The surface covered by this nanobody was a mostly helical patch on an ArsR family bacterial regulatory protein from Clostridium. It combined a tyrosine and several leucines and isoleucines with charged side chains and backbone groups available for hydrogen bonding.

Target sequence: MVNKRDDKHLNQHLLNNLSELFWVLSDATRIRILYALSEKEMCVCELARLLNNKQSSISHKLRILRNSKLVGFKRNGKRNIYFLNNPYAIEIINKAIEFRRN

Starting nanobody: QVQLQESGGGLVQPGGSLRLSCAASGFWLGIYTMSWVRQAPGEGREWVSDIYAFVDRTFYADSVKGRFTIARDNVKNTLYLLMDSLKSDDTAVYYCARKRRYRSPYDYLYDHWGQGTQVTVSS

Computed backbone of the complex, before any changes:
Amino acid sequence: MVNKRDDKHLNQHLLNNLSELFWVLSDATRIRILYALSEKEMCVCELARLLNNKQSSISHKLRILRNSKLVGFKRNGKRNIYFLNNPYAIEIINKAIEFRRN
Amino acid sequence: QVQLQESGGGLVQPGGSLRLSCAASGFWLGIYTMSWVRQAPGEGREWVSDIYAFVDRTFYADSVKGRFTIARDNVKNTLYLLMDSLKSDDTAVYYCARKRRYRSPYDYLYDHWGQGTQVTVSS
Repeated sequence: MVNKRDDKHLNQHLLNNLSELFWVLSDATRIRILYALSEKEMCVCELARLLNNKQSSISHKLRILRNSKLVGFKRNGKRNIYFLNNPYAIEIINKAIEFRRN
Repeated sequence: QVQLQESGGGLVQPGGSLRLSCAASGFWLGIYTMSWVRQAPGEGREWVSDIYAFVDRTFYADSVKGRFTIARDNVKNTLYLLMDSLKSDDTAVYYCARKRRYRSPYDYLYDHWGQGTQVTVSS
């Protein structure tokens, strides 16, 4: 990183990261995946069956969630088993729901 | 504080119907996966049905498919189990239960249970 960046660039970096987080959370299917993974680890096929959606669609959503570091995966045989990396994403959504219900 | 209170159990003849209710307080049902679980005398607990958070996606044990319906009323914050074509094998205490989040391998599957309601199907 260039040492000459000022506080304006650091503030913008934080705002960009925050904006990206909310963009990731703005999708109904990604929210449902996060709640499912907060209960147990699952492969793509389990998530697709649970959410009544195509595996390709679920894989696409998982890629976005993984790139944002909200989910991770581990290999178990021939399958990737996905898990929730960051439970604060769920807590943020819970707070948003509390706000909407008040 | 989270509470679950079941009601609607009773004595019914084979072929009869019952509707169980589970009133929830301290949390919003819609953001949790909820289950009905039953326990017959002298037996372990048996999963009956699930309704998933947000999507109202439902699942049933094979022994009750086509006869039981799980439902949720988000306005009343109440879970239901509609039971039709009851058999003597359905005799049990019925519990509603809330699925735990962030479960480790050492955690139980559910973090809250109701007190249970007795369903008795007698010939």

All structures and effects on binding described here came from computation, not experiment. Residues are numbered sequentially along each chain rather than by an antibody scheme.

In the starting design, CDR1 reached target Y35, E39, I97 and R101. CDR2 lay against target I31, R32, Y35 and I97 and the stretch from R49 to N52, while CDR3 covered target Y35, S38, L84, P87 and I90.

## Mutant 1: R103W

Binder R103, a CDR3 residue with no lasting contact to the target, became tryptophan. The mutant scored below the starting design, which remained the running best. Its placement on the target was uncertain, so contacts could not explain the loss. A bulky aromatic group may have suited this loop less well than a flexible, charged one.

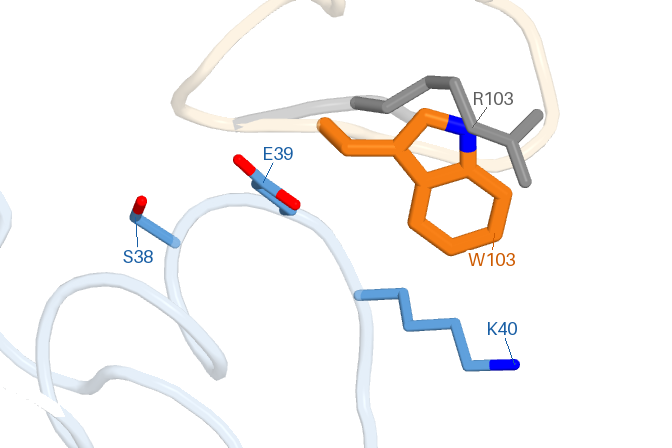
R103W is shown with target S38, E39 and K40, with the old side chain in gray, the new one in orange and target residues in blue. The close-ups each come from a single predicted structure, whose polar contacts are dashed; some don't hold up in repeat predictions, and the text doesn't count them.

## Mutant 2: T33K

In CDR1, binder T33 formed a hydrogen bond to target E39 and was replaced by lysine. This scored below the starting design and gave no reliable binding geometry. Lysine can pair with glutamate, but it was probably too long for a partner already within reach of threonine.

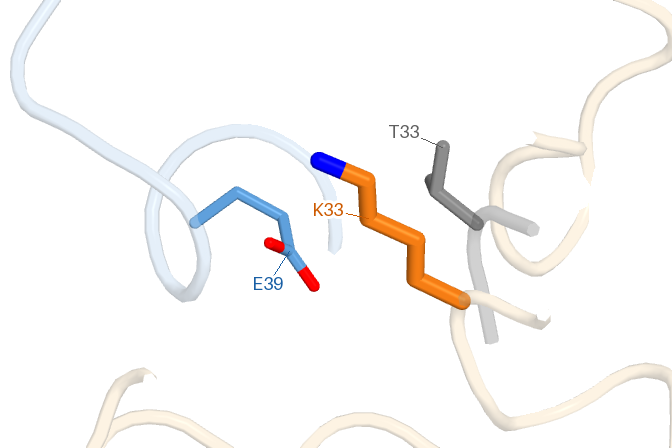
T33K is shown beside target E39.

## Mutant 3: F54M

Methionine replaced binder F54, whose ring extended from CDR2 to target I31, Y35 and I97. The mutant scored above the starting design and became the running best. M54 kept the packing against target Y35 and made a backbone hydrogen bond to target R32, while binder R101 lost its contact with Y35. The slimmer, more flexible side chain may have let the loop settle into hydrogen-bonding position.

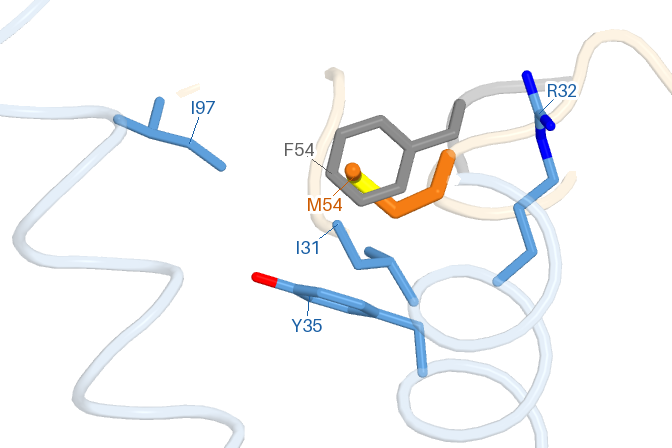
F54M is shown among target I31, R32, Y35 and I97.

## Mutant 4: Y52I

With F54M carried forward, binder Y52 in CDR2, which rested against target L50, was changed to isoleucine. The result scored far below the running best and could not be placed on the target with confidence. Isoleucine is ordinarily a reasonable partner for leucine, so the contacts left the drop in this background unexplained.

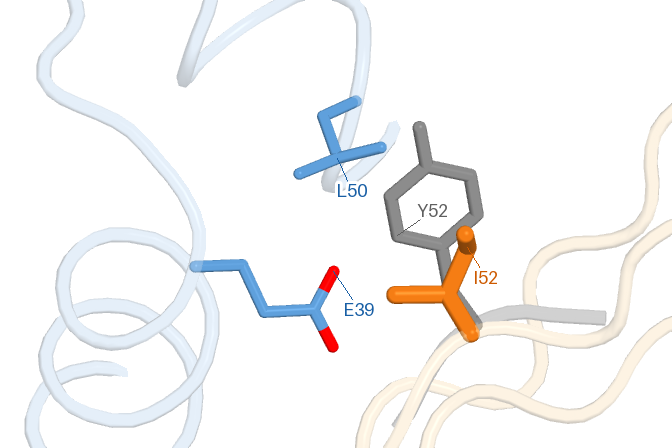
Y52I is shown with target E39 and L50.

## Mutant 5: R100F

Binder R100 in CDR3 only grazed target E39 and was exchanged for phenylalanine. The mutant scored far below the running best, with no dependable model of the complex. The arginine may have supplied favorable charge near the glutamate or helped shape CDR3, neither of which requires close packing against the target.

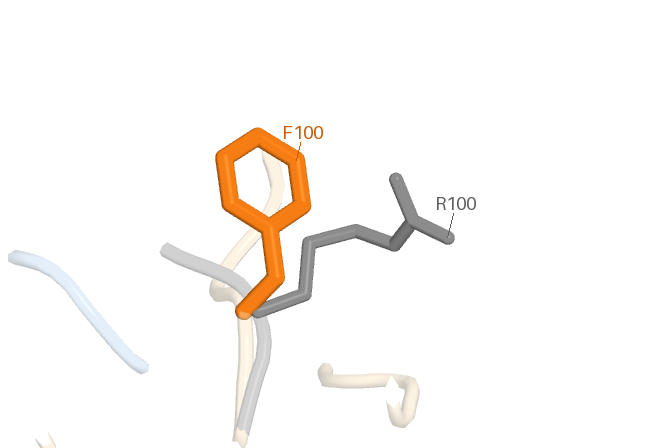
R100F is laid onto the earlier design's pose, with no target residue near enough to draw.

## Mutant 6: Y102V

Valine was substituted for binder Y102, a CDR3 residue that lay against target S38, L84 and P87 and shared a backbone-to-backbone hydrogen bond with S38. It scored far below the running best, and its binding position was unresolved. A short, branched side chain probably could not span the surface covered by the ring.

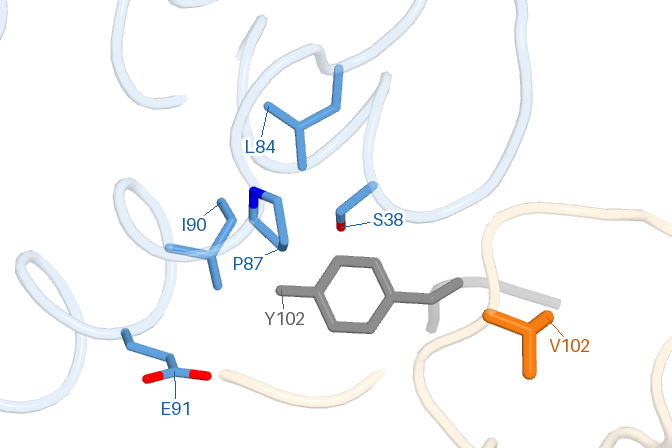
Y102V is shown with target S38, L84, P87, I90 and E91.

## Mutant 7: Y102E

The same binder tyrosine, with its contacts to target S38, L84 and P87, was next changed to glutamate. This also scored far below the running best, and no trustworthy arrangement emerged. A carboxylate would be costly to bury on this largely nonpolar patch. Together, the two substitutions suggested that the ring mattered, since either replacement could in principle have made the backbone bond.

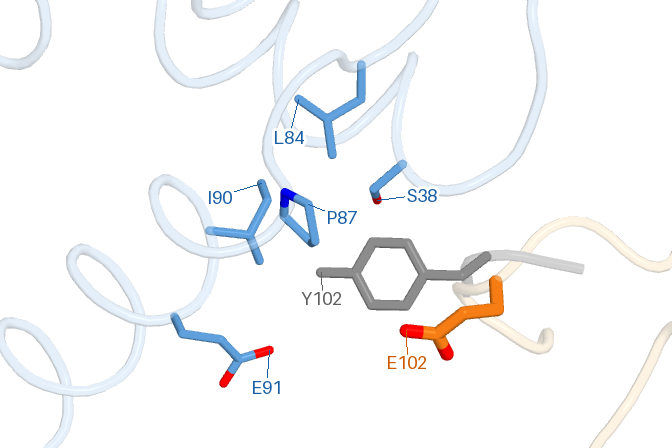
Y102E is laid onto the earlier design's pose beside target S38, L84, P87, I90 and E91.

## Mutant 8: T33H

Histidine took the place of binder T33, the hydrogen-bond partner of target E39. The mutant scored far below the running best and had no well-defined position on the target. Both histidine and lysine can donate hydrogen bonds, so threonine's advantage probably lay in its small size and the placement of its hydroxyl.

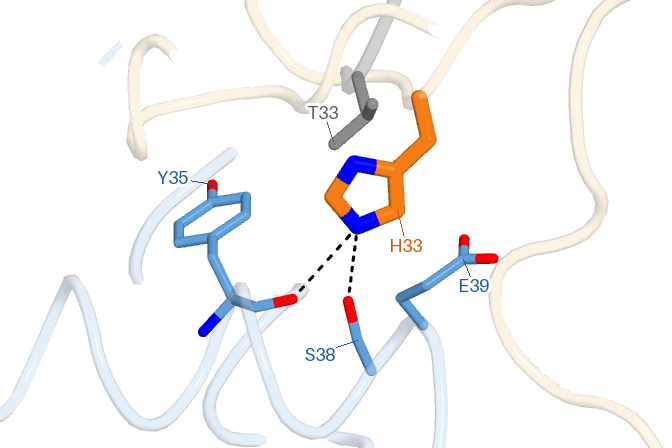
T33H is shown with target Y35, S38 and E39.

## Mutant 9: W28Y

Binder W28 in CDR1, which leaned on target R101 in the running best, became tyrosine. The mutant scored about level with that design, and tryptophan was kept. Y28 touched both I97 and R101 of the target. Either aromatic ring appeared able to offer the arginine a flat surface.

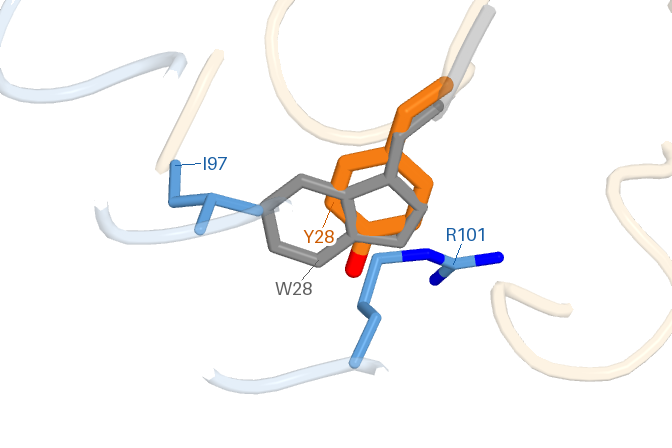
W28Y is shown against target I97 and R101.

## Mutant 10: Y52K

Lysine was introduced at binder position 52, where tyrosine contacted target L50. The substitution scored far below the running best and left the binding geometry in doubt. A charged amine was probably a poor neighbor for the leucine, and the target's nearby arginines may have disfavored it further.

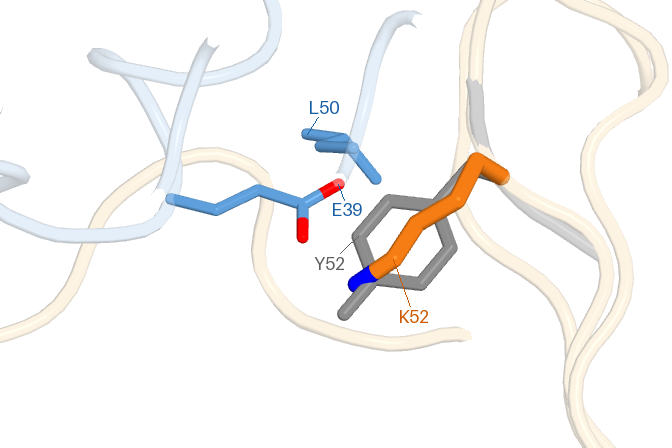
Y52K is laid onto the earlier design's pose with target E39 and L50.

## Mutant 11: G30D

Binder G30 in CDR1 had no consistent partner on the target and was changed to aspartate. Scoring above the running best, this mutant took its place. D30 formed a salt bridge with target R101, and binder W28 gained a contact with target E98. The charge pair was the likeliest source of the gain, although replacing glycine may also have steadied the loop.

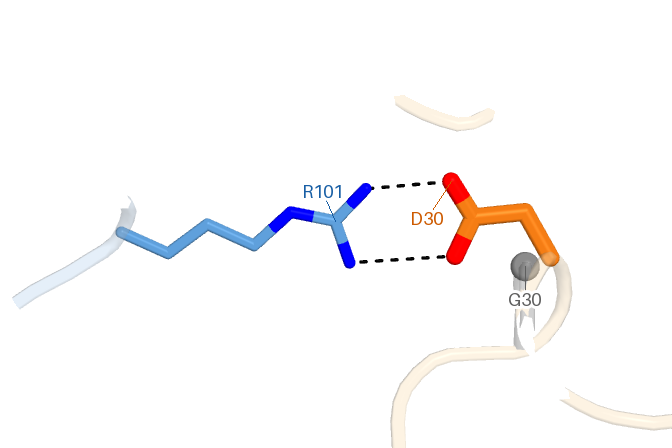
G30D is shown beside target R101.

## Mutant 12: Y52I

Isoleucine again replaced binder Y52 against target L50, now in a design carrying both F54M and G30D. This time it scored above the running best and was carried forward. I52 kept the L50 contact, binder V55 reached target L51, and binder Y102 added a hydrogen bond to the backbone of target P87.

Only G30D distinguished this sequence from mutant 4, so the effect of isoleucine depended on a residue in another loop. One interpretation was that the salt bridge held the nanobody in place, allowing a smaller nonpolar side chain to bring the surfaces closer.

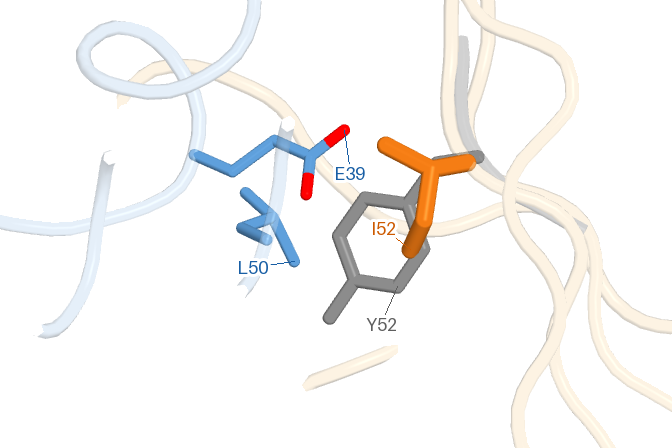
Y52I is shown near target E39 and L50.

## Mutant 13: I31F

Phenylalanine replaced binder I31, which sat against target Y35 from CDR1. The mutant scored far below the running best. F31 contacted target N94 and I97 instead, and binder M54 also reached I97, while binder R101 lost its hold on Y35. The larger residue apparently disrupted packing around the target tyrosine, and the new contacts did not compensate.

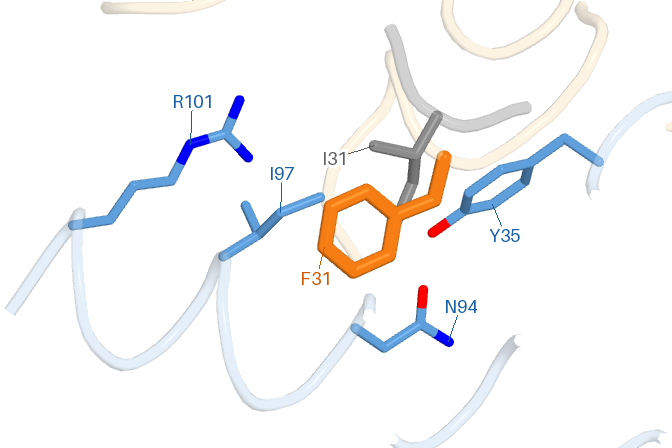
I31F is shown among target Y35, N94, I97 and R101.

## Mutant 14: R101I

Binder R101 in CDR3 stretched across target Y35, S38 and I90 and was changed to isoleucine. This scored far below the running best, with no convincing bound arrangement. Arginine can pack through its long carbon chain and flat guanidinium group, and isoleucine probably lacked the reach to do the same.

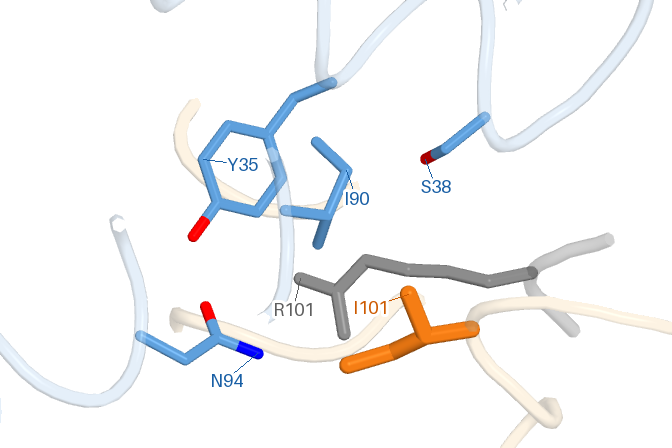
Binder R101I is shown with target Y35, S38, I90 and N94.

## Mutant 15: M54F

Binder M54, which touched target Y35 and hydrogen-bonded through its backbone to target R32, was returned to phenylalanine. The reversion scored far below the running best. The ring again contacted target I31, Y35 and I97, but the R32 bond disappeared, as did the links from binder V55 to target L51 and from binder Y102 to the backbone of target P87. As in mutant 3, methionine seemed to permit a better overall fit despite packing against less of the target.

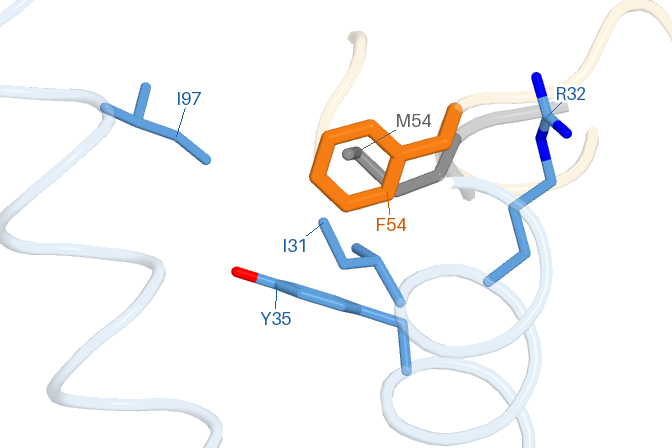
M54F is shown among target I31, R32, Y35 and I97.

## Mutant 16: I31W

Tryptophan was substituted for binder I31, the CDR1 neighbor of target Y35. The mutant scored far below the running best and could not be positioned reliably. Taken with I31F, this suggested that the space beside Y35 suited a compact aliphatic group better than an aromatic ring.

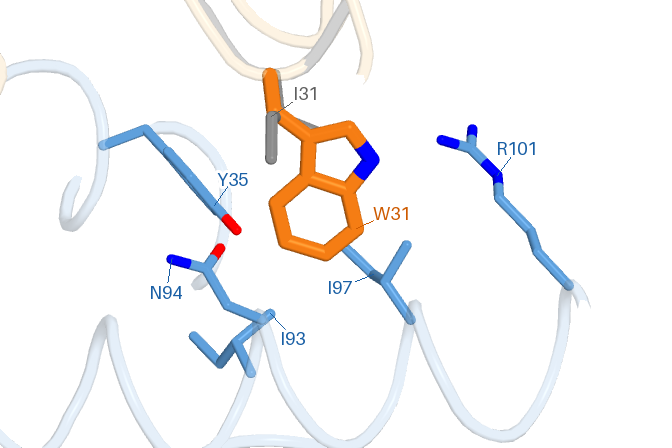
I31W is laid onto the earlier design's pose with target Y35, I93, N94, I97 and R101.

## Mutant 17: D30Y

Binder D30, the salt-bridge partner of target R101, became tyrosine. It scored below the running best, so aspartate stayed. Y30 merely brushed target R32, and binder Y102 lost its hydrogen bond to the backbone of target P87. Since aspartate outscored both glycine and tyrosine, its charge probably mattered more than simply filling the position.

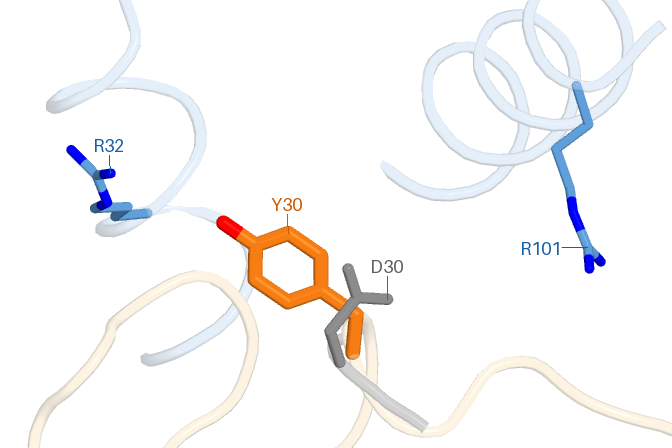
D30Y is shown with target R32 and R101.

## The final design and the target's preferences

The best design overall was mutant 12, which combined G30D, Y52I and F54M. It scored far above the starting design, and its interface was predicted with confidence.

Final nanobody: QVQLQESGGGLVQPGGSLRLSCAASGFWLDIYTMSWVRQAPGEGREWVSDIIAMVDRTFYADSVKGRFTIARDNVKNTLYLLMDSLKSDDTAVYYCARKRRYRSPYDYLYDHWGQGTQVTVSS

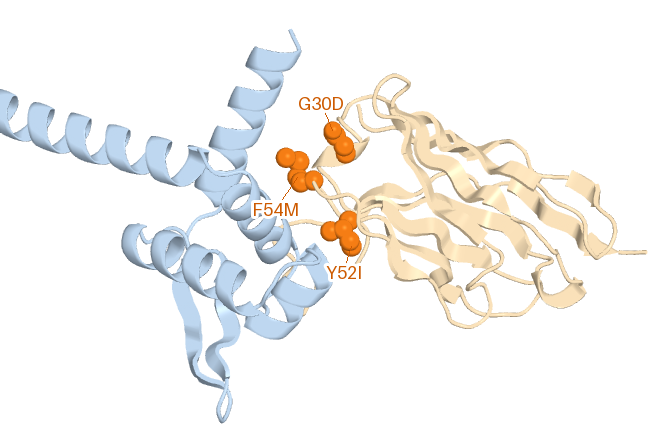
The final complex is shown with the target in pale blue, the binder in pale orange and the side chains that differ from the start as orange spheres.

The predictions favored a binder that surrounded target Y35 with a compact I31, a flexible M54 and a long R101, while the ring of binder Y102 covered target S38, L84, P87 and I90. The preferred polar links were an acid at binder position 30 facing target R101, a small hydroxyl at position 33 facing target E39, and backbone hydrogen bonds from positions 54 and 102 to target R32 and S38. Against target L50, they favored an uncharged packing residue at binder position 52, with isoleucine preferred only once D30 was present. Binder V55, R57 and F59 also contacted that region but were not varied, and position 28 accepted either tryptophan or tyrosine.

On the binder, the predictions argued against aromatic bulk at 31 and 54, larger side chains at 33, lysine at 52, shorter replacements for R101 or Y102, and aromatic replacements for R100 or R103, even though those two arginines made little direct contact with the target.